The surface this nanobody covers is made of a helix, the exposed edge of a neighbouring β-strand, and a loop leading into a second helix. It belongs to a Fis family transcriptional regulator from Lacimicrobium, and our sequence may be just one domain of that protein.

Here is the target: MNRNHKKTEASLVKALTLACEEIKSWEVGFSWLTHTVDYPHFPQSLVITCVFETDENVQTMINTSQDIRLRAEITSQLKRAQLLLQNPQQHIALDSEQSCHREHQGNWRKRLEGG

And here is the starting nanobody, numbered sequentially along its chain: QVQLQESGGGLVQAGGSLRLSCAASGNTFDISTMGWYRQAPGKERELVASITILGLAYYADSVKGRFTISRDNAKNTVYLQMNSLKPEDTAVYYCAALLSGRFVAASSSPSLWDYWGQGTQVTVSS

The two are predicted to dock like this:
Amino acid sequence: MNRNHKKTEASLVKALTLACEEIKSWEVGFSWLTHTVDYPHFPQSLVITCVFETDENVQTMINTSQDIRLRAEITSQLKRAQLLLQNPQQHIALDSEQSCHREHQGNWRKRLEGG
Amino acid sequence: QVQLQESGGGLVQAGGSLRLSCAASGNTFDISTMGWYRQAPGKERELVASITILGLAYYADSVKGRFTISRDNAKNTVYLQMNSLKPEDTAVYYCAALLSGRFVAASSSPSLWDYWGQGTQVTVSS
């Protein structure tokens, strides 16, 4: 990872930490978020995964349009960090501990690597 | 393989301070983020603090302002300075390390962390 990639990672981490703290305050079953990135293919390779406790938490986010609010919060924090994405909605995924338990026996590393 | 070894735990009176250390050894080249989790009896393991290789730190709300995480990249060691300790800080404290290419914010799943220490007991008496 070169010096420019390290600067980009620091900006991502700061932005996503702030977004994470804001979304936690909504008390909507949100647990944590993470990102994965292949820096030679940044920004297209960036994926931000927002993890909720249950499948129902995710469905409620969608049914009450709070998924739109969540995507806007993350996009705003990235923009403040000078990380502008052409199609931010394609970079942000909602998932759950319940789905990971069911499909990958709780192994998030495997799930996030495309398993 | 990476091995993590915690030290610095013990018994302390409320209001006191402790400094935990975690040294990483082995193939440490790709370690990007290190952090501390804690687990009290009967409770789930929770993230306390984490710090990236560039020094960006995250703290759980329950410890903000009292705990400070730092790292010495040359020694592959992370530290947790714990001040103004309360009885509710009593737990086994675990060091964790994450390989490059990932960031974990907030109370994340332990399954994302690649390596774990064996834990060190911190007991805060009233």

At the outset, CDR2 rests on the first helix, while CDR3 follows the strand toward the loop. All the structures and effects we discuss come from computation, with nothing measured at the bench. Each mutant is built on the best design so far, the parent sequence, and compared with it.

We begin with S111→F + L112→M in CDR3. S111 hydrogen-bonds to the target backbone at G106 and W108, and L112 lies against the target's W32 and W108. The mutant ranks lower. It has no reliable binding pose, and we cannot separate the two substitutions.

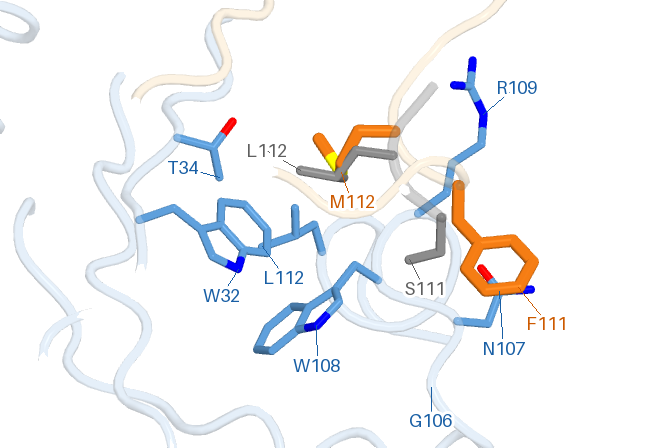
S111→F + L112→M near target W32, G106 and W108, with old side chains gray, new ones orange and target residues blue. Dashes in these pictures mark polar contacts in a single prediction; the discussion ignores those that don't recur across predictions.

Now take L99→I + G101→Y, also in CDR3. L99 has no consistent partner, while G101 grazes the target's H35, T36 and V37. The predicted effect is negative, and the placement becomes uncertain. Perhaps tyrosine cannot fit where glycine approaches the strand.

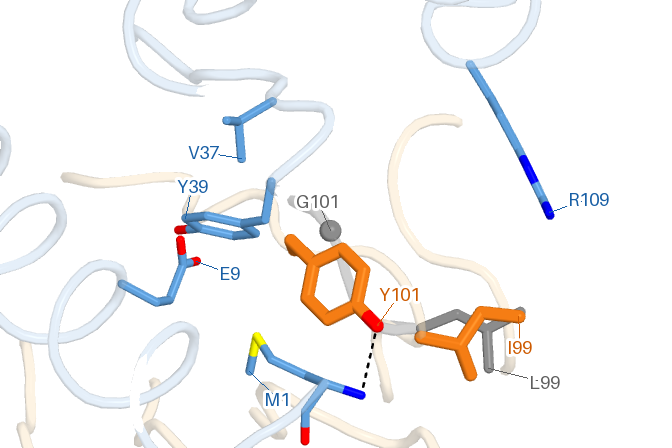
L99→I + G101→Y with target E9, V37, Y39 and R109.

In R102→S + S111→G, we replace an arginine that meets target T36 and forms a salt bridge with E113, along with the serine bonded to the target's loop. The ranking is essentially unchanged, so we keep the parent sequence. S102 makes only faint contact, and G111 bonds to target W108 through its backbone. Apparently neither original side chain is indispensable.

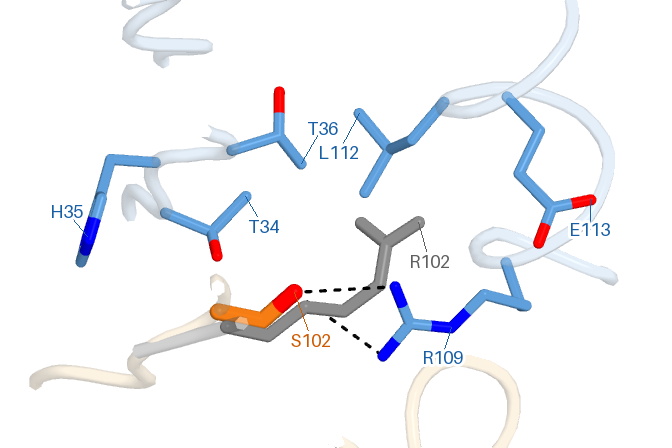
R102→S with target T34, H35, T36 and E113.

L99→R + R102→K changes the same salt-bridging arginine, together with the unengaged leucine. Predicted binding is stronger, and this becomes the parent sequence. K102 keeps the bridge to target E113, which R99 just reaches. Elsewhere, the binder's S100 bonds to target K6, F103 pairs with the backbone of target H35, and V104 meets target W32. The gain may reflect a better-seated CDR3, though neither substitution can take sole credit.

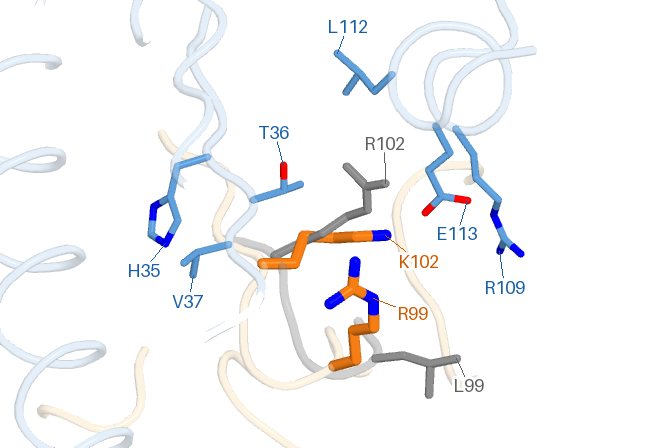
L99→R + R102→K with target T36, R109 and E113.

Next comes A106→L + S111→L. Here A106 rests on target W32, and S111 touches target N107 while bonding to the W108 backbone. The mutant ranks far lower, with no dependable pose. Either leucine could be crowding a close approach.

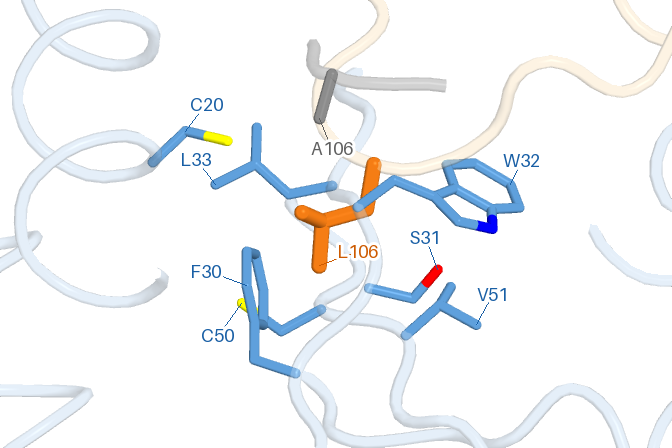
A106→L, overlaid on the parent's pose, with target C20, S31, W32 and L33.

What about F103→G? This CDR3 ring lies against the target's V13, L16 and H35, while its backbone bonds to T34 and H35. The predicted effect is large and positive, and we carry the glycine forward. Both backbone bonds survive. The binder's L56 gains target V13 and K14, and A105 gains target T17, although the S100 bond, the K102 salt bridge and the A106 packing are lost. Removing the ring plausibly lets both loops settle against the helix: a side chain can make contacts and still be in the way.

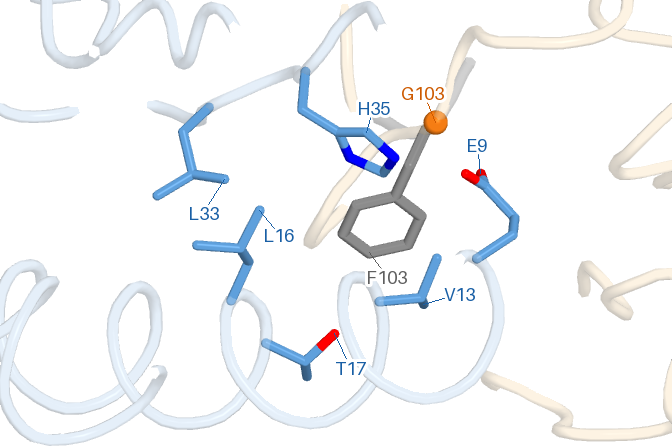
F103→G with target V13, L16, T17 and H35.

In CDR2, L56→R replaces the leucine now lying on target V13 and K14. Predicted binding is much weaker. Arginine retains K14 but loses V13, and the binder's A105 loses its backbone pairing with target L33. A positive charge probably suits this hydrophobic spot beside a lysine poorly.

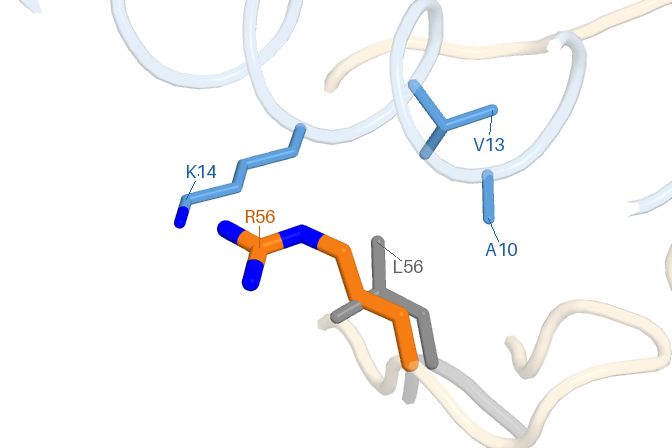
L56→R with target A10, V13 and K14.

Back in CDR3, S109→D alters a serine that sits against target W108. This ranks far lower, and no convincing complex emerges. The likely cost is stripping water from a carboxylate next to an aromatic ring.

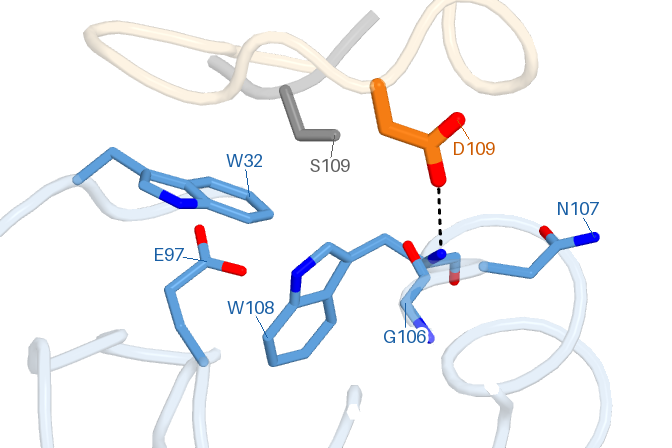
S109→D with target W32, E97 and W108.

S111→I changes, on its own, the serine that touches target N107 and bonds to the backbone of G106, W108 and R109. The predicted effect is strongly negative, leaving the pose unresolved. Glycine was tolerated here, whereas every mutant with a bulky hydrophobic replacement falls behind, which suggests that space is tight.

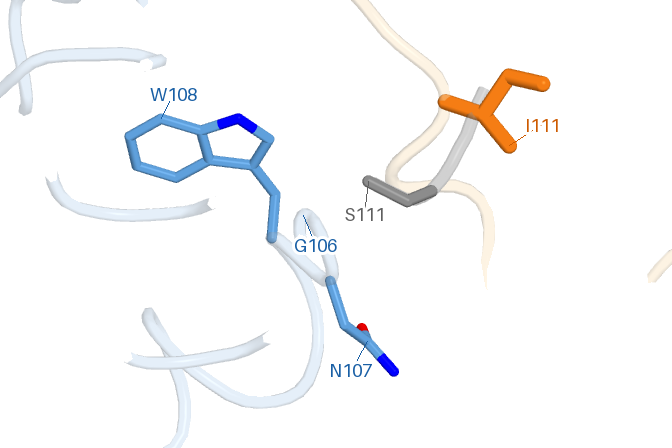
S111→I, overlaid on the parent's pose, with target G106, N107 and W108.

L54→E + D114→G spans two loops. In CDR2, L54 contacts target A10; in CDR3, D114 bonds through its backbone to target R109 and lies near the like-charged E113. Predicted binding is far weaker. E54 keeps A10 and adds a salt bridge to target K14, but G114 hardly reaches R109, and the binder's L56 and A105 lose helix contacts. The new bridge and added contacts at target E9 and A10 apparently cannot compensate.

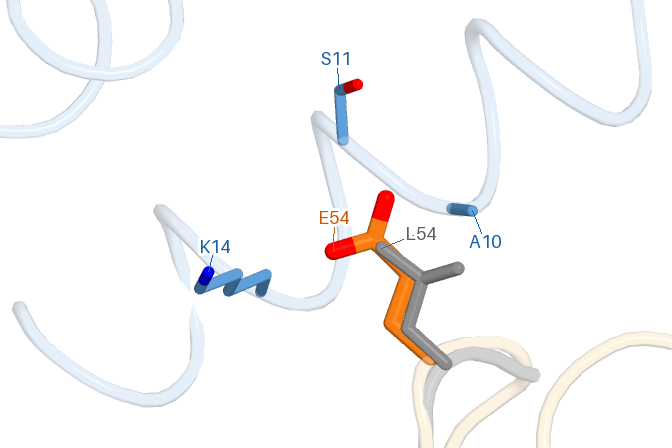
L54→E with target A10, S11 and K14, the parent overlaid on the new pose.

With F29→R + V104→T, we change two lightly engaged residues: F29 in CDR1 brushes target M1, and V104 skims target V13 and the strand. The mutant ranks much lower. R29 finds no stable partner. T104 touches target T34 and bonds to the L33 backbone, while the binder's A105 loses its own bond there and its packing on C20 and L33. Threonine may disturb the strand pairing, though R29 could also contribute.

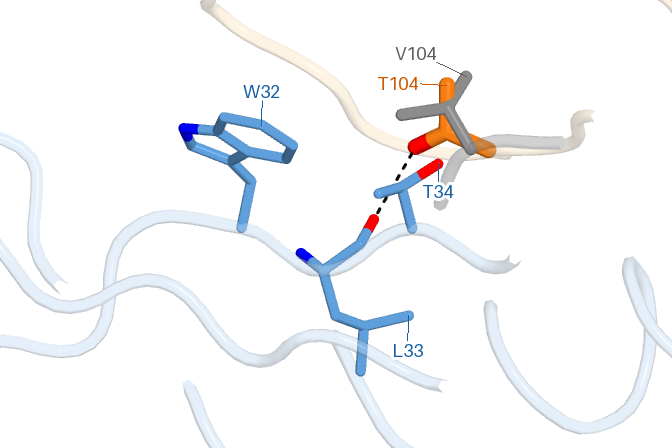
V104→T with target W32, L33 and T34.

Consider L112→T, at a binder leucine resting on target W32 and T34. The predicted effect is sharply negative, and the nanobody cannot be placed reliably. A shorter, more polar side chain probably covers the tryptophan poorly.

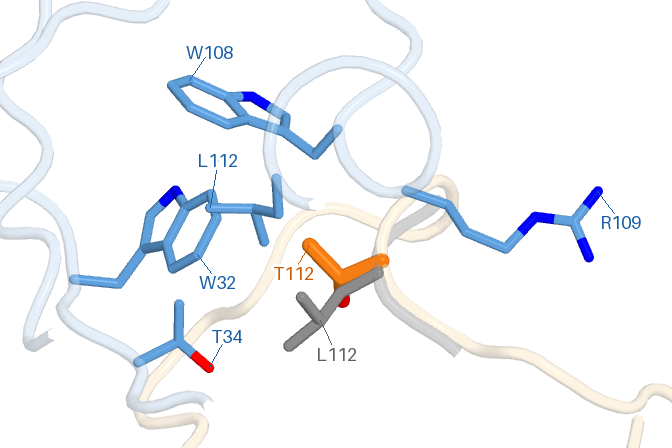
Binder L112→T with target W32, T34 and W108.

S108→G removes another side chain that leans on target W32. This mutant ranks higher and becomes the parent sequence. G108 only grazes W32, while the binder's A106 regains contact with it and A105 loses target T17. Glycine may let the loop turn more comfortably.

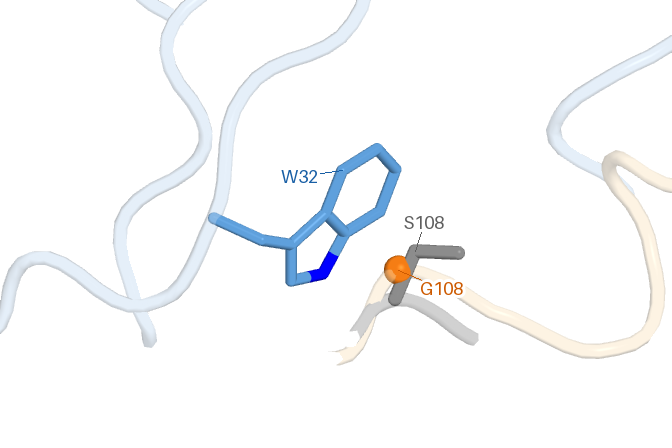
S108→G with target W32.

In F29→V + G101→A, the phenylalanine currently has no persistent contact, and the glycine pairs backbone to backbone with target V37. Predicted binding is much weaker, without a trustworthy pose. Both mutants that give position 101 a side chain fare badly, hinting that it needs glycine, although neither isolates it.

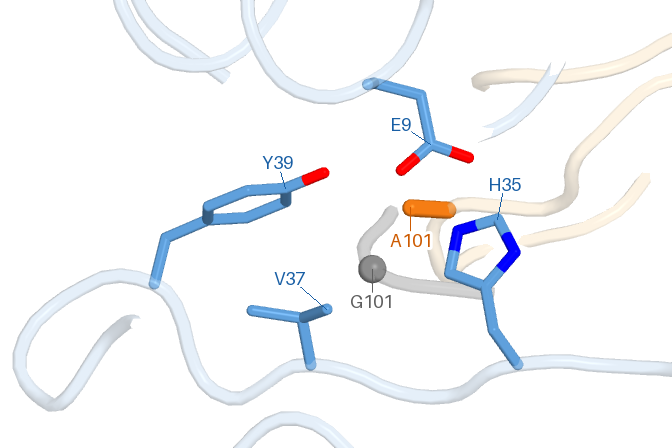
G101→A, overlaid on the parent's pose, with target E9, H35, V37 and Y39.

L54→D + A106→G replaces the residues lying on target A10 and W32, respectively. The predicted effect is positive, and both substitutions are carried forward. The new residues touch the target only lightly, while the binder's F29 now engages target M1, N2 and K6. S111 loses its bond to target G106, and L112 its contact with target T34. The binder may shift to bring CDR1 in, but the contacts do not reveal which substitution helps.

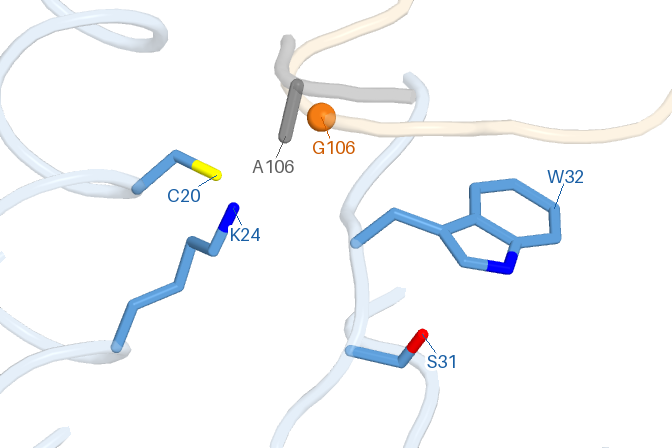
Binder A106→G with target C20, K24, S31 and W32.

V104→Y enlarges a valine that just skims target L33 and T34. Predicted binding is about the same, and the parent sequence stays. Tyrosine lies on T34 and CDR2 gains helix contacts, while F29 trades its recent contacts for a backbone bond to target M1. Gains and losses may cancel.

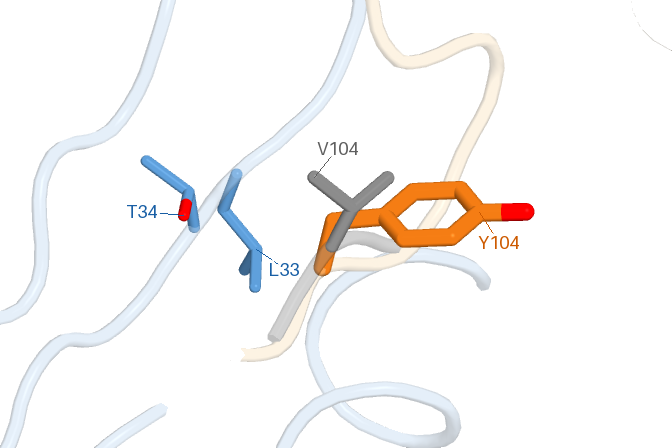
V104→Y with target L33 and T34.

S107→G trims a serine in slight contact with target S31 and W32. The predicted effect is neutral, so serine remains. G107 still brushes W32, and the binder's G106 gains a backbone bond to target K24. This side chain seems to contribute little.

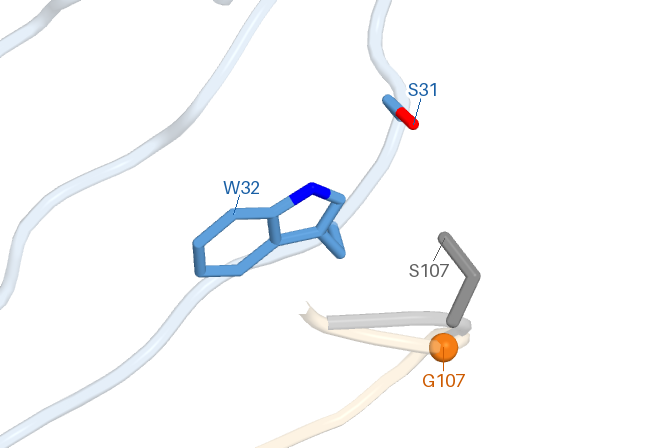
S107→G with target S31 and W32.

Y58→H exchanges a CDR2 ring at the fringe of target K24. The mutant ranks level with the parent sequence and is not kept. Histidine makes the same glancing contact, as we might expect at a peripheral position.

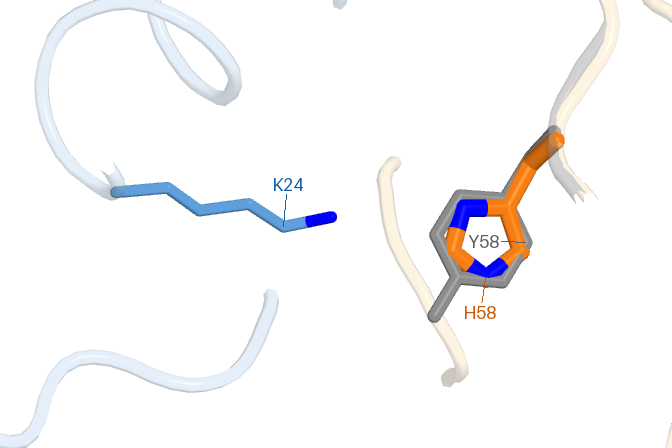
Y58→H with target K24.

The best design overall therefore carries L54→D + L99→R + R102→K + F103→G + A106→G + S108→G. It ranks far higher than the start, and its interface is predicted with confidence.

Its sequence is: QVQLQESGGGLVQAGGSLRLSCAASGNTFDISTMGWYRQAPGKERELVASITIDGLAYYADSVKGRFTISRDNAKNTVYLQMNSLKPEDTAVYYCAALRSGKGVAGSGSPSLWDYWGQGTQVTVSS

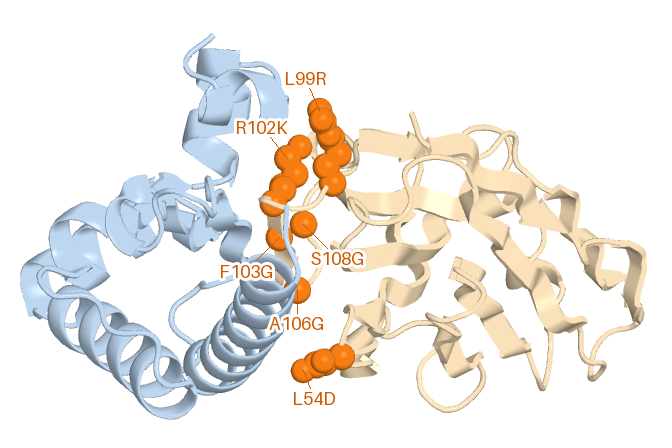
The whole final complex, with the target pale blue, the binder pale orange and side chains that differ from the start as orange spheres.

So what does this target want from a binder? The predictions favor a CDR3 that lays its backbone along the exposed strand, with G101, G103 and A105 pairing with target V37, H35 and L33. Small residues suit this loop: glycine helps on its own at 103 and 108, and appears at 106 in a favorable pair. Around target W32 and W108, the predictions favor small, uncharged residues at 109 and 111 and a hydrophobic leucine at 112, with D114 nearby forming a salt bridge to target R109. On the first helix they favor leucine at 56, supported by T52 and I53, while F29 covers the target's N-terminus.

Binder positions 58, 102 and 107 look more forgiving, and 104 accepts tyrosine. The predictions discourage bulk at 111 and probably at 101 and 106, a positive charge at 56, a negative charge at 109, a short polar residue at 112, and changes that break the backbone pairing with the strand.